Designing a nanobody against a Lactobacillus crispatus FCD domain-containing protein

How can a binder grip a helical surface where greasy side chains lie among charged ones? This site on an FCD domain-containing protein from Lactobacillus crispatus mixes leucine, isoleucine and aromatic rings with aspartate, glutamate and lysine, so covering the nonpolar parts risks burying a charge without a partner.

The target sequence is: MTLAELKDNYDLRSLLESYALEKNFPNLDPQLANDYGIKFQEILAKHDWQAYLKLDELFHVFLTENTGNPTLQRTIDLLRTQTNRMRYAIVDNDRCMKSSVQEIMDIISAVEKKDILLASNALKKHIKNVYDWEQQFLQK

The starting nanobody is: QLQLVESGGGLVQAGGSMRLSCAASRNIIDYIMGWHRQAPGKQRELVAKILGSVTIYADSVKGRFTISRDNTKNTVYLQMNSLKVEDTAVYYCAAFDSELSRNYWGQGTQVTVSS

Backbone model:
């Protein structure tokens, strides 16, 4: 995957995942979002990068899954799958995980406040920051 | 499927103590385990939850109730002290499944606190 392809992928992910989050927002149970946050904090405390990657994927599905548009979900899944190996290549995974968990907690906080725009913007910021982590390995 | 079975409920006088148990059908180490309760005509409410060493309690039970787990027995406990009449409810064991984005629930056990 080239740097240009990675950027194009993440541009689409930002648009589609934030749209899916907004469509799914009435279906999100804030208590379940909080439970994801508890698991992320436990994983961070254990420095368990592999568990983090798995839970991150599940959390993104939780945020976007019930839009009434199965084509949207399949398209998002394809885009995420295309970048999976880049996520595993991150060497400084503890620093990435610490930064990412904070961004995820910001999304969870917005869900708990029932603030759709805050949640959507927090997700876009998180996706942008993940891109910034992954592009570094293409330039090294 | 994860199965949860509660036990230990019954009748107790106000000020008394009771311990609930929740037996799980398989390993629970990676689940957020919890207790919820539902009084007649009320919505189900969180009582306590546990993951690893982290515990969280509802304000109404803090200092009186203690959640714990024994991963070797796949069992979660709720020690209830200084019981009040308002603690009367059906108590449900819950396990959060992050893959399904939902809880597994037990069938519940009745706790009745008499004055």
């Amino acid at each position: 995957m080239t740097l240009a392809e990675l950027k194009d992928n993440y541009d689409l992910r930002s648009l589609l995942e934030s749209y899916a989050l907004e469509k799914n927002f009435p279906n999100l149970d804030p208590q379940l979002a909080n439970d994801y946050g508890i698991k992320f904090q436990e994983i961070l405390a254990k420095h368990d990068w592999q568990a983090y990657l798995k839970l991150d994927e599940l959390f993104h599905v939780f945020l976007t899954e019930n839009t009434g548009n199965p084509t949207l979900q399949r398209t998002i899944d394809l885009l995420r799958t295309q970048t999976n190996r880049m996520r595993y290549a991150i060497v400084d995974n503890d620093r990435c995980m610490k930064s990412s968990v904070q961004e995820i907690m910001d999304i969870i906080s917005a869900v708990e406040k029932k603030d759709i725009l805050l949640a959507s913007n927090a997700l876009k910021k998180h996706i942008k920051n993940v891109y910034d982590w992954e592009q570094q390995f293409l330039q090294k | 499927q994860l199965q949860l079975v509660e036990s230990g409920g019954g009748l107790v006088q106000a000020g008394g103590s009771m311990r609930l148990s929740c037996a799980a059908s398989r390993n629970i180490i990676d689940y957020i385990m919890g207790w919820h309760r539902q009084a007649p005509g009320k919505q189900r409410e969180l009582v306590a939850k546990i993951l690893g060493s982290v515990t969280i309690y509802a304000d109404s039970v803090k200092g009186r109730f203690t959640i714990s787990r024994d991963n070797t027995k796949n069992t979660v406990y709720l020690q209830m002290n200084s019981l009040k009449v308002e603690d009367t409810a059906v108590y449900y064991c819950a396990a959060f499944d992050s893959e399904l984005s939902r809880n597994y629930w037990g069938q519940g056990t009745q706790v009745t606190v008499s004055s």

All structures here, and all verdicts on whether a mutation strengthens, weakens or maintains binding, are computed rather than measured. Residues are numbered sequentially along each chain, not by an antibody scheme. Every mutation is in the binder, and each variant is built from and compared with the current lead, initially the starting nanobody.

What does Ser101Phe do in CDR3, where the serine hydrogen-bonds to target Tyr36 and rests against target Phe62? Predicted affinity is far lower, and no reliable complex emerges. The ring removes a hydrogen-bonding group and is probably too bulky for this spot.

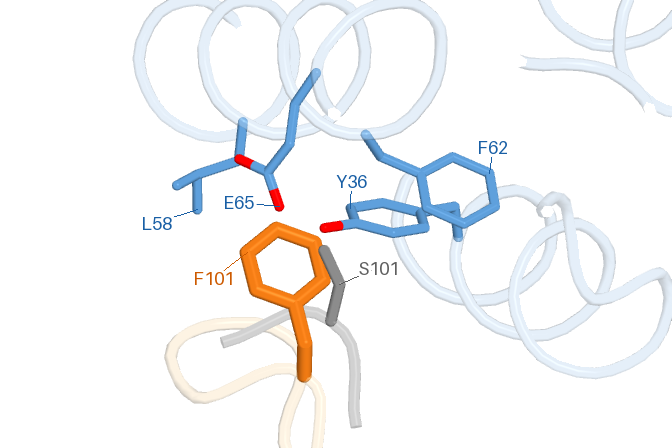
Ser101Phe is shown with the old side chain gray, the new one orange, and target Tyr36, Leu58, Phe62 and Glu65 blue. Throughout, dashed lines are the polar contacts of just the one model drawn; the text follows the consensus of the predictions, so the two can differ.

How does Gly52Arg/Ser101Val fare, replacing the same serine and a CDR2 glycine that grazes target Glu42? It ranks far lower, with no dependable binding position. Either the long arginine or the branched valine could be responsible.

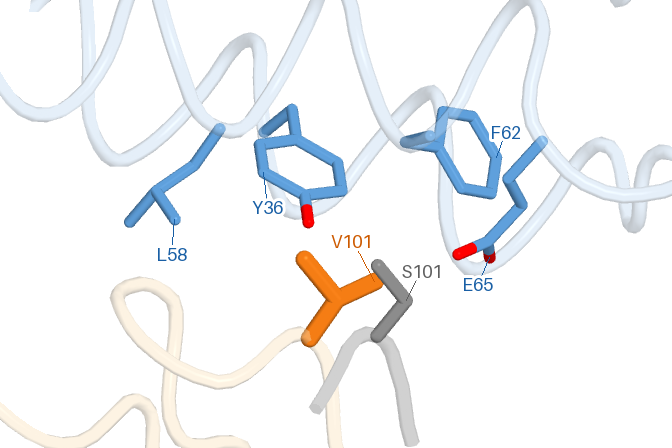
Ser101Val is overlaid on the earlier pose beside target Tyr36, Leu58, Phe62 and Glu65.

Binder Ile32 in CDR1 lies against target Asp35, Ile38 and Lys39, binder Ile56 in CDR2 against target Ile38, and binder Phe96 in CDR3 against target Leu32, Asp35, Tyr36 and Lys39. What follows from Ile32Glu/Ile56Val/Phe96Tyr? The variant is a far poorer predicted binder and cannot be placed with confidence. A carboxylate beside target Asp35 is a plausible cause, though the other mutations may contribute.

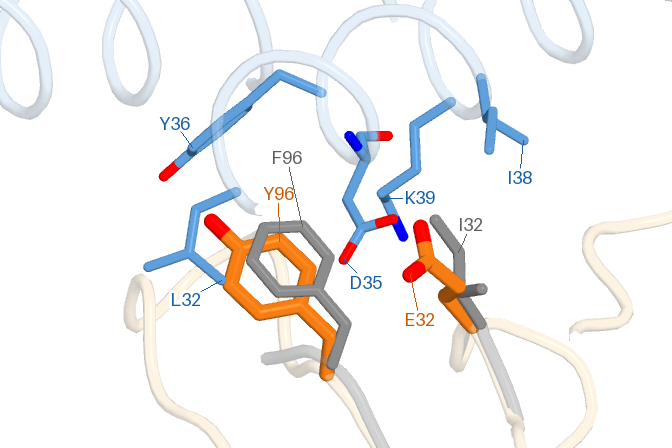
Phe96Tyr and Ile32Glu are overlaid on the earlier pose with target Leu32, Asp35, Tyr36, Ile38 and Lys39.

What about Ile32Val/Asn103Arg, which shortens that CDR1 isoleucine and replaces a CDR3 asparagine that only brushes target Leu32? It is predicted to bind far more tightly and becomes the current lead. The valine keeps the isoleucine's partners. The arginine forms salt bridges with target Asp29 and Asp35, hydrogen-bonds to the backbone of target Gln31, and lies along that residue and target Leu32. Binder Val54 also gains contact with target Ile38. These additions may explain the gain, but neither mutation is isolated.

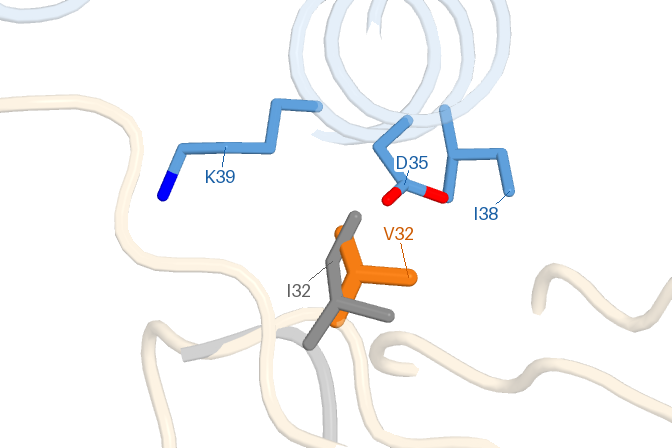
Ile32Val is shown with target Asp35, Ile38 and Lys39.

Binder Tyr31 in CDR1 has no lasting contact with the target, so what does Tyr31Lys do? Predicted affinity is far lower, and the complex becomes uncertain. Contacts do not explain this, though the tyrosine may support the loop's shape.

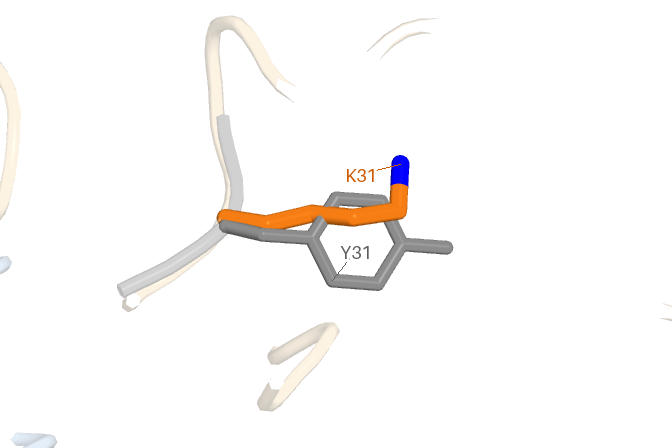
Tyr31Lys is overlaid on the earlier pose, with no target residue near enough to draw.

Binder Val32 touches target Asp35, Ile38 and Lys39, while binder Ser101 hydrogen-bonds to target Tyr36. Where does Val32Leu/Ser101Asp rank? It falls far below the current lead, without a credible docked arrangement. Leucine may fit poorly against the helix, or aspartate may be costly to bury beside aromatic rings.

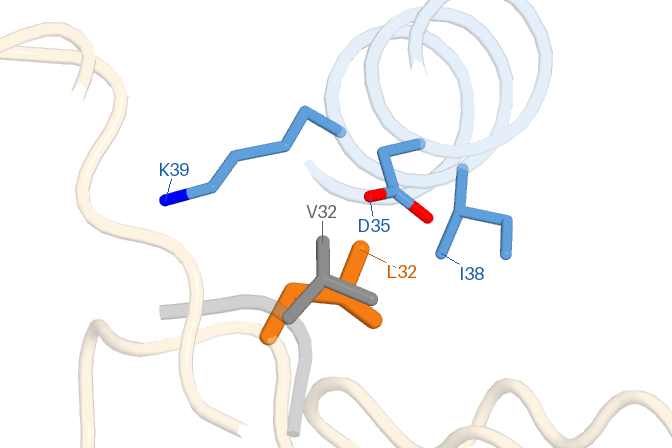
Val32Leu is shown with target Asp35, Ile38 and Lys39.

What happens with Arg103Leu, given that the arginine pairs with target Asp29 and Asp35 and contacts target Gln31 and Leu32? This variant is a better predicted binder and takes over as the current lead. Of those partners, leucine keeps only target Leu32. Exposed salt bridges often barely repay the cost of stripping water from their charges, so a nonpolar contact may be worth more here.

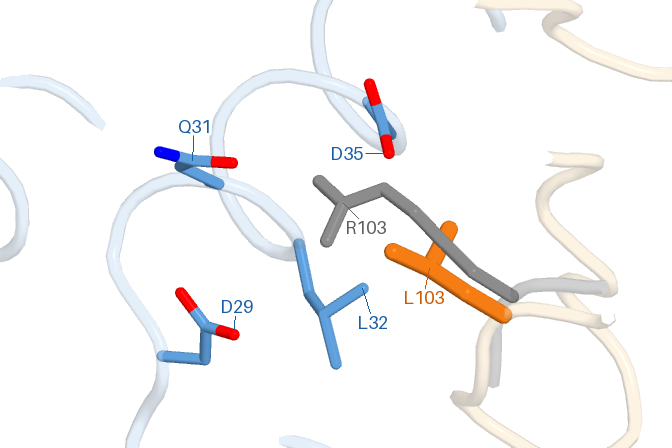
Arg103Leu is shown with target Asp29, Gln31, Leu32 and Asp35.

Binder Ile56 touches target Ile38, and binder Ser98 in CDR3 sits against target Tyr36 and Lys39, with a backbone hydrogen bond to that tyrosine. What is the effect of Ile56Leu/Ser98Val? The variant is predicted to bind far more weakly, and its placement is unreliable. Valine may crowd the close approach that the hydrogen bond needs, although the leucine cannot be excluded as a cause.

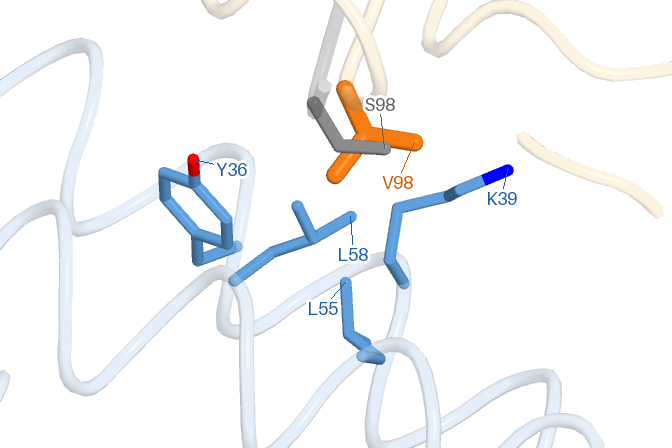
Ser98Val is shown with target Tyr36, Lys39, Leu55 and Leu58.

How does Tyr31Lys behave now that the binder carries Leu103, with the tyrosine still lacking a steady target partner? Again it ranks far lower and yields no trustworthy complex. The repetition supports an indirect, perhaps structural, role for the tyrosine.

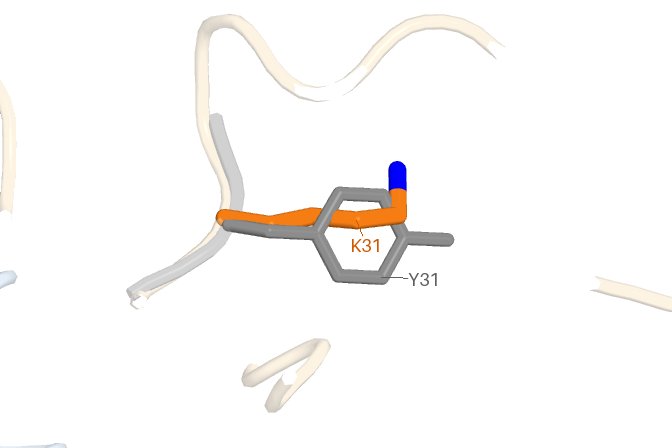
Tyr31Lys is superimposed on the earlier pose, with no target residue within drawing range.

Binder Asp30 in CDR1 makes a backbone hydrogen bond to target Lys39, which binder Val32 and Ser98 also touch. What comes of Asp30Gln/Val32His/Ser98Met? Predicted affinity drops steeply, and no clear binding mode remains. Enlarging three residues around the same lysine probably overcrowds the area.

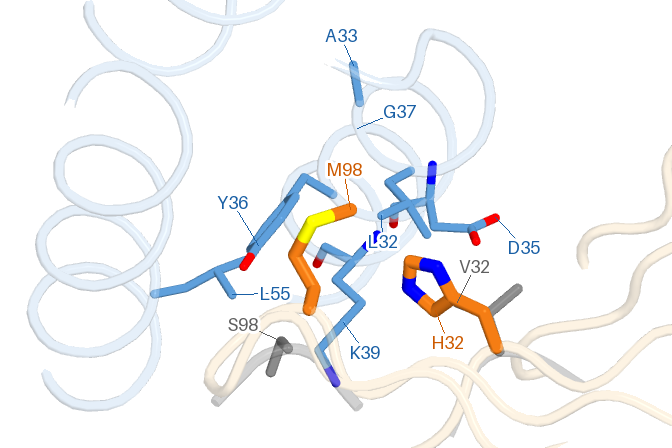
Ser98Met and Val32His are overlaid on the earlier pose near target residues including Asp35, Tyr36 and Lys39.

What does Gly52Asp/Ser98Thr/Leu103Arg do, changing residues that meet target Glu42 (faintly), Tyr36 and Lys39, and Leu32, respectively? It gives a far poorer predicted binder with no settled position. Restoring arginine undoes an earlier gain, and in addition aspartate may repel target Glu42 and threonine may be cramped.

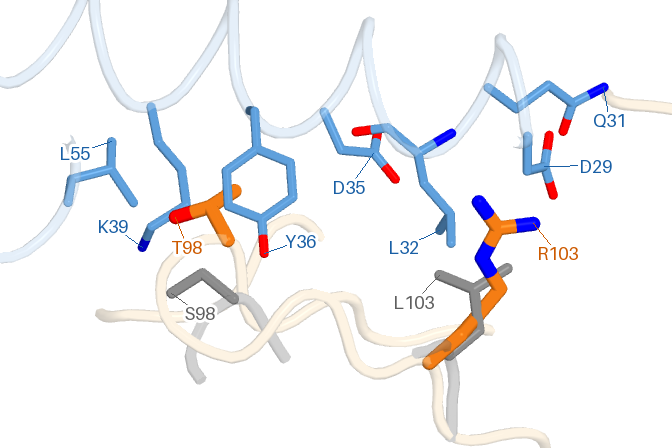
Ser98Thr and Leu103Arg are overlaid on the earlier pose near target residues including Asp29, Leu32, Asp35, Tyr36 and Lys39.

Binder Thr55 in CDR2 and Leu100 in CDR3 have no steady target contacts, whereas binder Ser101 hydrogen-bonds to target Tyr36. How does Thr55Ile/Leu100Thr/Ser101Pro compare? It ranks higher, and all three mutations pass into the current lead. Proline nestles against target Tyr36 and Phe62, while the other two new residues still lack steady partners. Elsewhere, binder Ser53 gains backbone and side-chain hydrogen bonds to target Glu42, and binder Val54 reaches target Gln41. Proline's compact ring may suit the aromatic patch, but the credit cannot be divided.

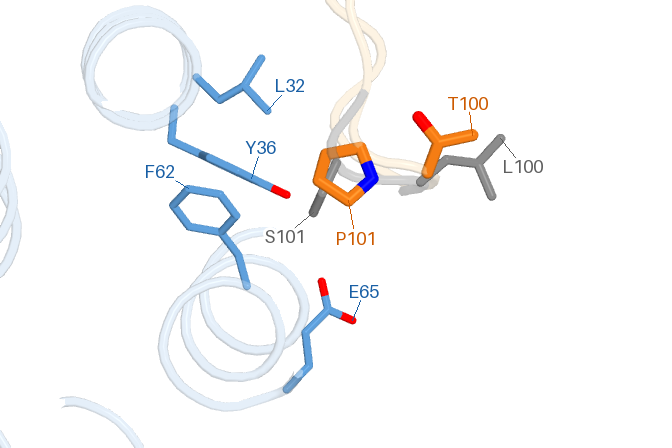
Ser101Pro and Leu100Thr are shown with target Leu32, Tyr36, Phe62 and Glu65.

Binder Phe96 covers target Leu32, Asp35, Tyr36 and Lys39, and binder Glu99, also in CDR3, forms a salt bridge with target Lys54. What results from Phe96Ile/Glu99Ile? The variant is predicted to bind far more weakly, with no reliable geometry. Losing the broad ring, the charge pair or both is the likely reason.

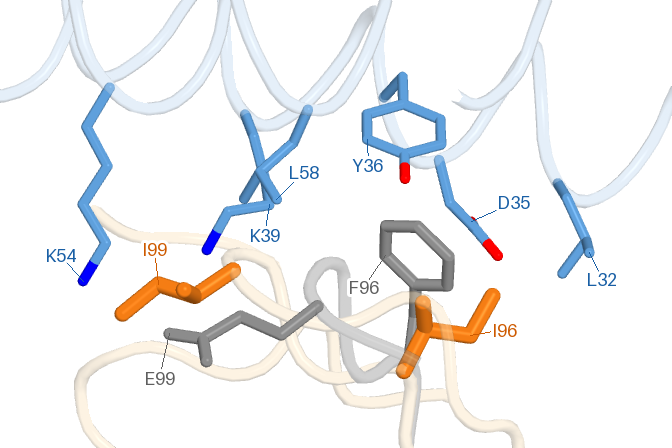
Phe96Ile and Glu99Ile are overlaid on the earlier pose with target Leu32, Asp35, Tyr36, Lys39, Lys54 and Leu58.

In CDR2, binder Lys49 hydrogen-bonds to target Asn34, pairs with target Asp35 and touches target Ile38, while binder Leu51 lies on target Ile38, Lys39 and Glu42. What about Asp30Gln/Lys49His/Leu51Trp, which also replaces the aspartate bonded through backbone to target Lys39? It ranks far lower and cannot be convincingly placed. Histidine is shorter than lysine and mostly neutral, so it probably loses the salt bridge, and tryptophan may be too large.

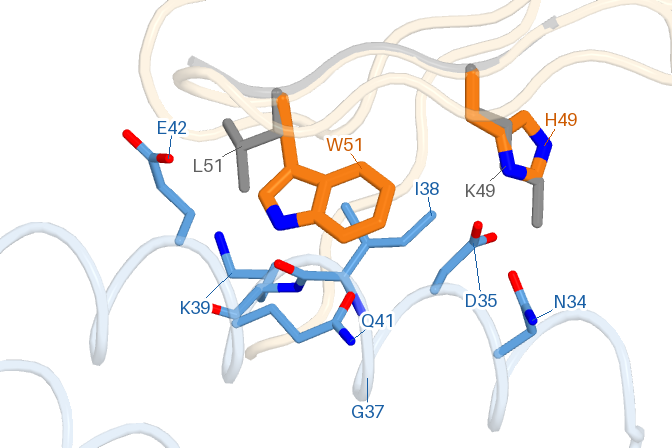
Leu51Trp and Lys49His are overlaid on the earlier pose near target residues including Asn34, Asp35, Ile38, Lys39 and Glu42.

How does Gly52His/Pro101Gly fare, when the old glycine skims target Glu42 and the proline meets target Tyr36 and Phe62? Predicted affinity is about the same, so the current lead stays. Histidine hydrogen-bonds to target Glu42, while the new glycine only grazes target Tyr36 and Leu58. Binder Leu46 and Lys49 gain contacts with target Gln31. However, binder Ser53 loses its bonds to target Glu42, binder Val54 leaves target Ile38, and binder Asp30 comes near the like charge of target Glu42. Gains and losses appear to cancel.

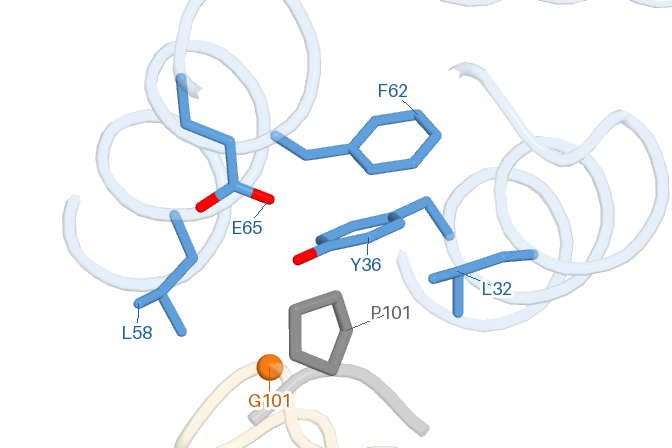
Pro101Gly is shown with target Leu32, Tyr36, Leu58, Phe62 and Glu65.

What does Leu103Asp do where the leucine rests on target Leu32? It makes a poorer predicted binder. The aspartate sits close to target Asp35, so a nonpolar contact has probably been traded for charge repulsion.

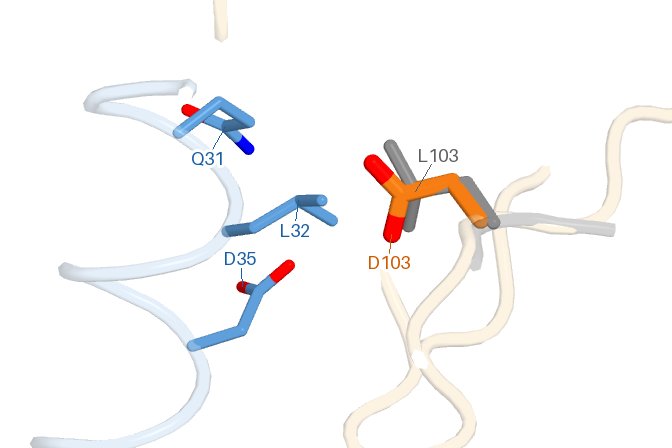
Leu103Asp is shown with target Gln31, Leu32 and Asp35.

Binder Ser53 hydrogen-bonds to target Glu42, binder Ser98 meets target Tyr36 and Lys39, and binder Pro101 meets target Tyr36 and Phe62. Where does Ser53Thr/Ser98Leu/Pro101Glu rank? It ranks far lower, and no dependable complex is found. Crowding by leucine or a charge against the aromatic patch would fit the earlier results, though neither is tested alone.

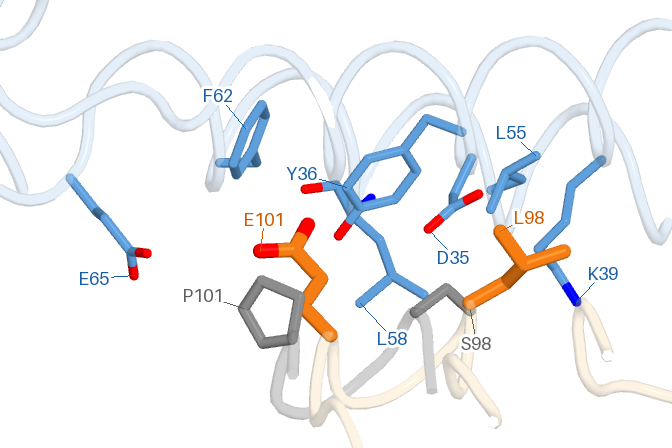
Ser98Leu and Pro101Glu are overlaid on the earlier pose near target residues including Tyr36, Lys39, Phe62 and Glu65.

The best design overall carries Ile32Val/Thr55Ile/Leu100Thr/Ser101Pro/Asn103Leu. It is predicted to bind far more tightly than the starting nanobody, and its interface is modelled with confidence.

Its sequence is: QLQLVESGGGLVQAGGSMRLSCAASRNIIDYVMGWHRQAPGKQRELVAKILGSVIIYADSVKGRFTISRDNTKNTVYLQMNSLKVEDTAVYYCAAFDSETPRLYWGQGTQVTVSS

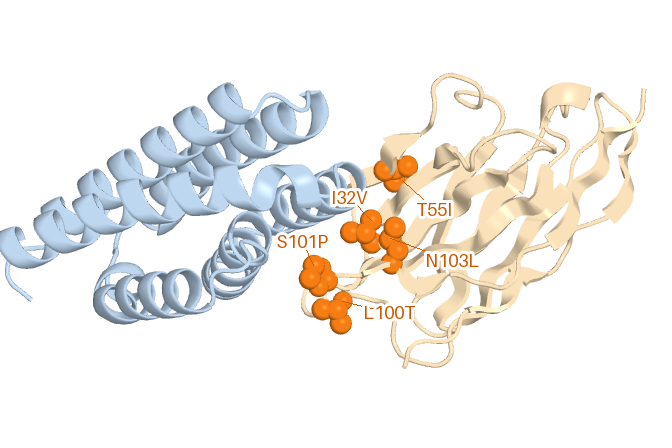
The final complex has the target in pale blue and the binder in pale orange, with side chains that differ from the start as orange spheres.

The predictions favor a closely fitted nonpolar core. Binder Val32, Leu51, Val54 and Ile56 gather around target Ile38, and the ring of binder Phe96 spans target Leu32, Asp35, Tyr36 and Lys39. Polar contacts surround this core: binder Lys49 with target Asn34 and Asp35, binder Glu99 with target Lys54, binder Ser53 with target Glu42, and backbone hydrogen bonds joining binder Asp30 and Ser98 to target Lys39 and Tyr36, respectively. Most of these positions change only in combination, so their individual needs are inferred.

At binder position 103, the predictions prefer leucine to either arginine or aspartate. At 101 they favor a compact residue such as proline, and at 98 a small serine, since every variant with something larger there ranks far lower. They argue against bulk at binder positions 32, 98 and 101, against new acidic groups near target Asp35, Glu42 or the aromatic patch, and against replacing binder Tyr31 with lysine, even though that tyrosine makes no steady contact with the target.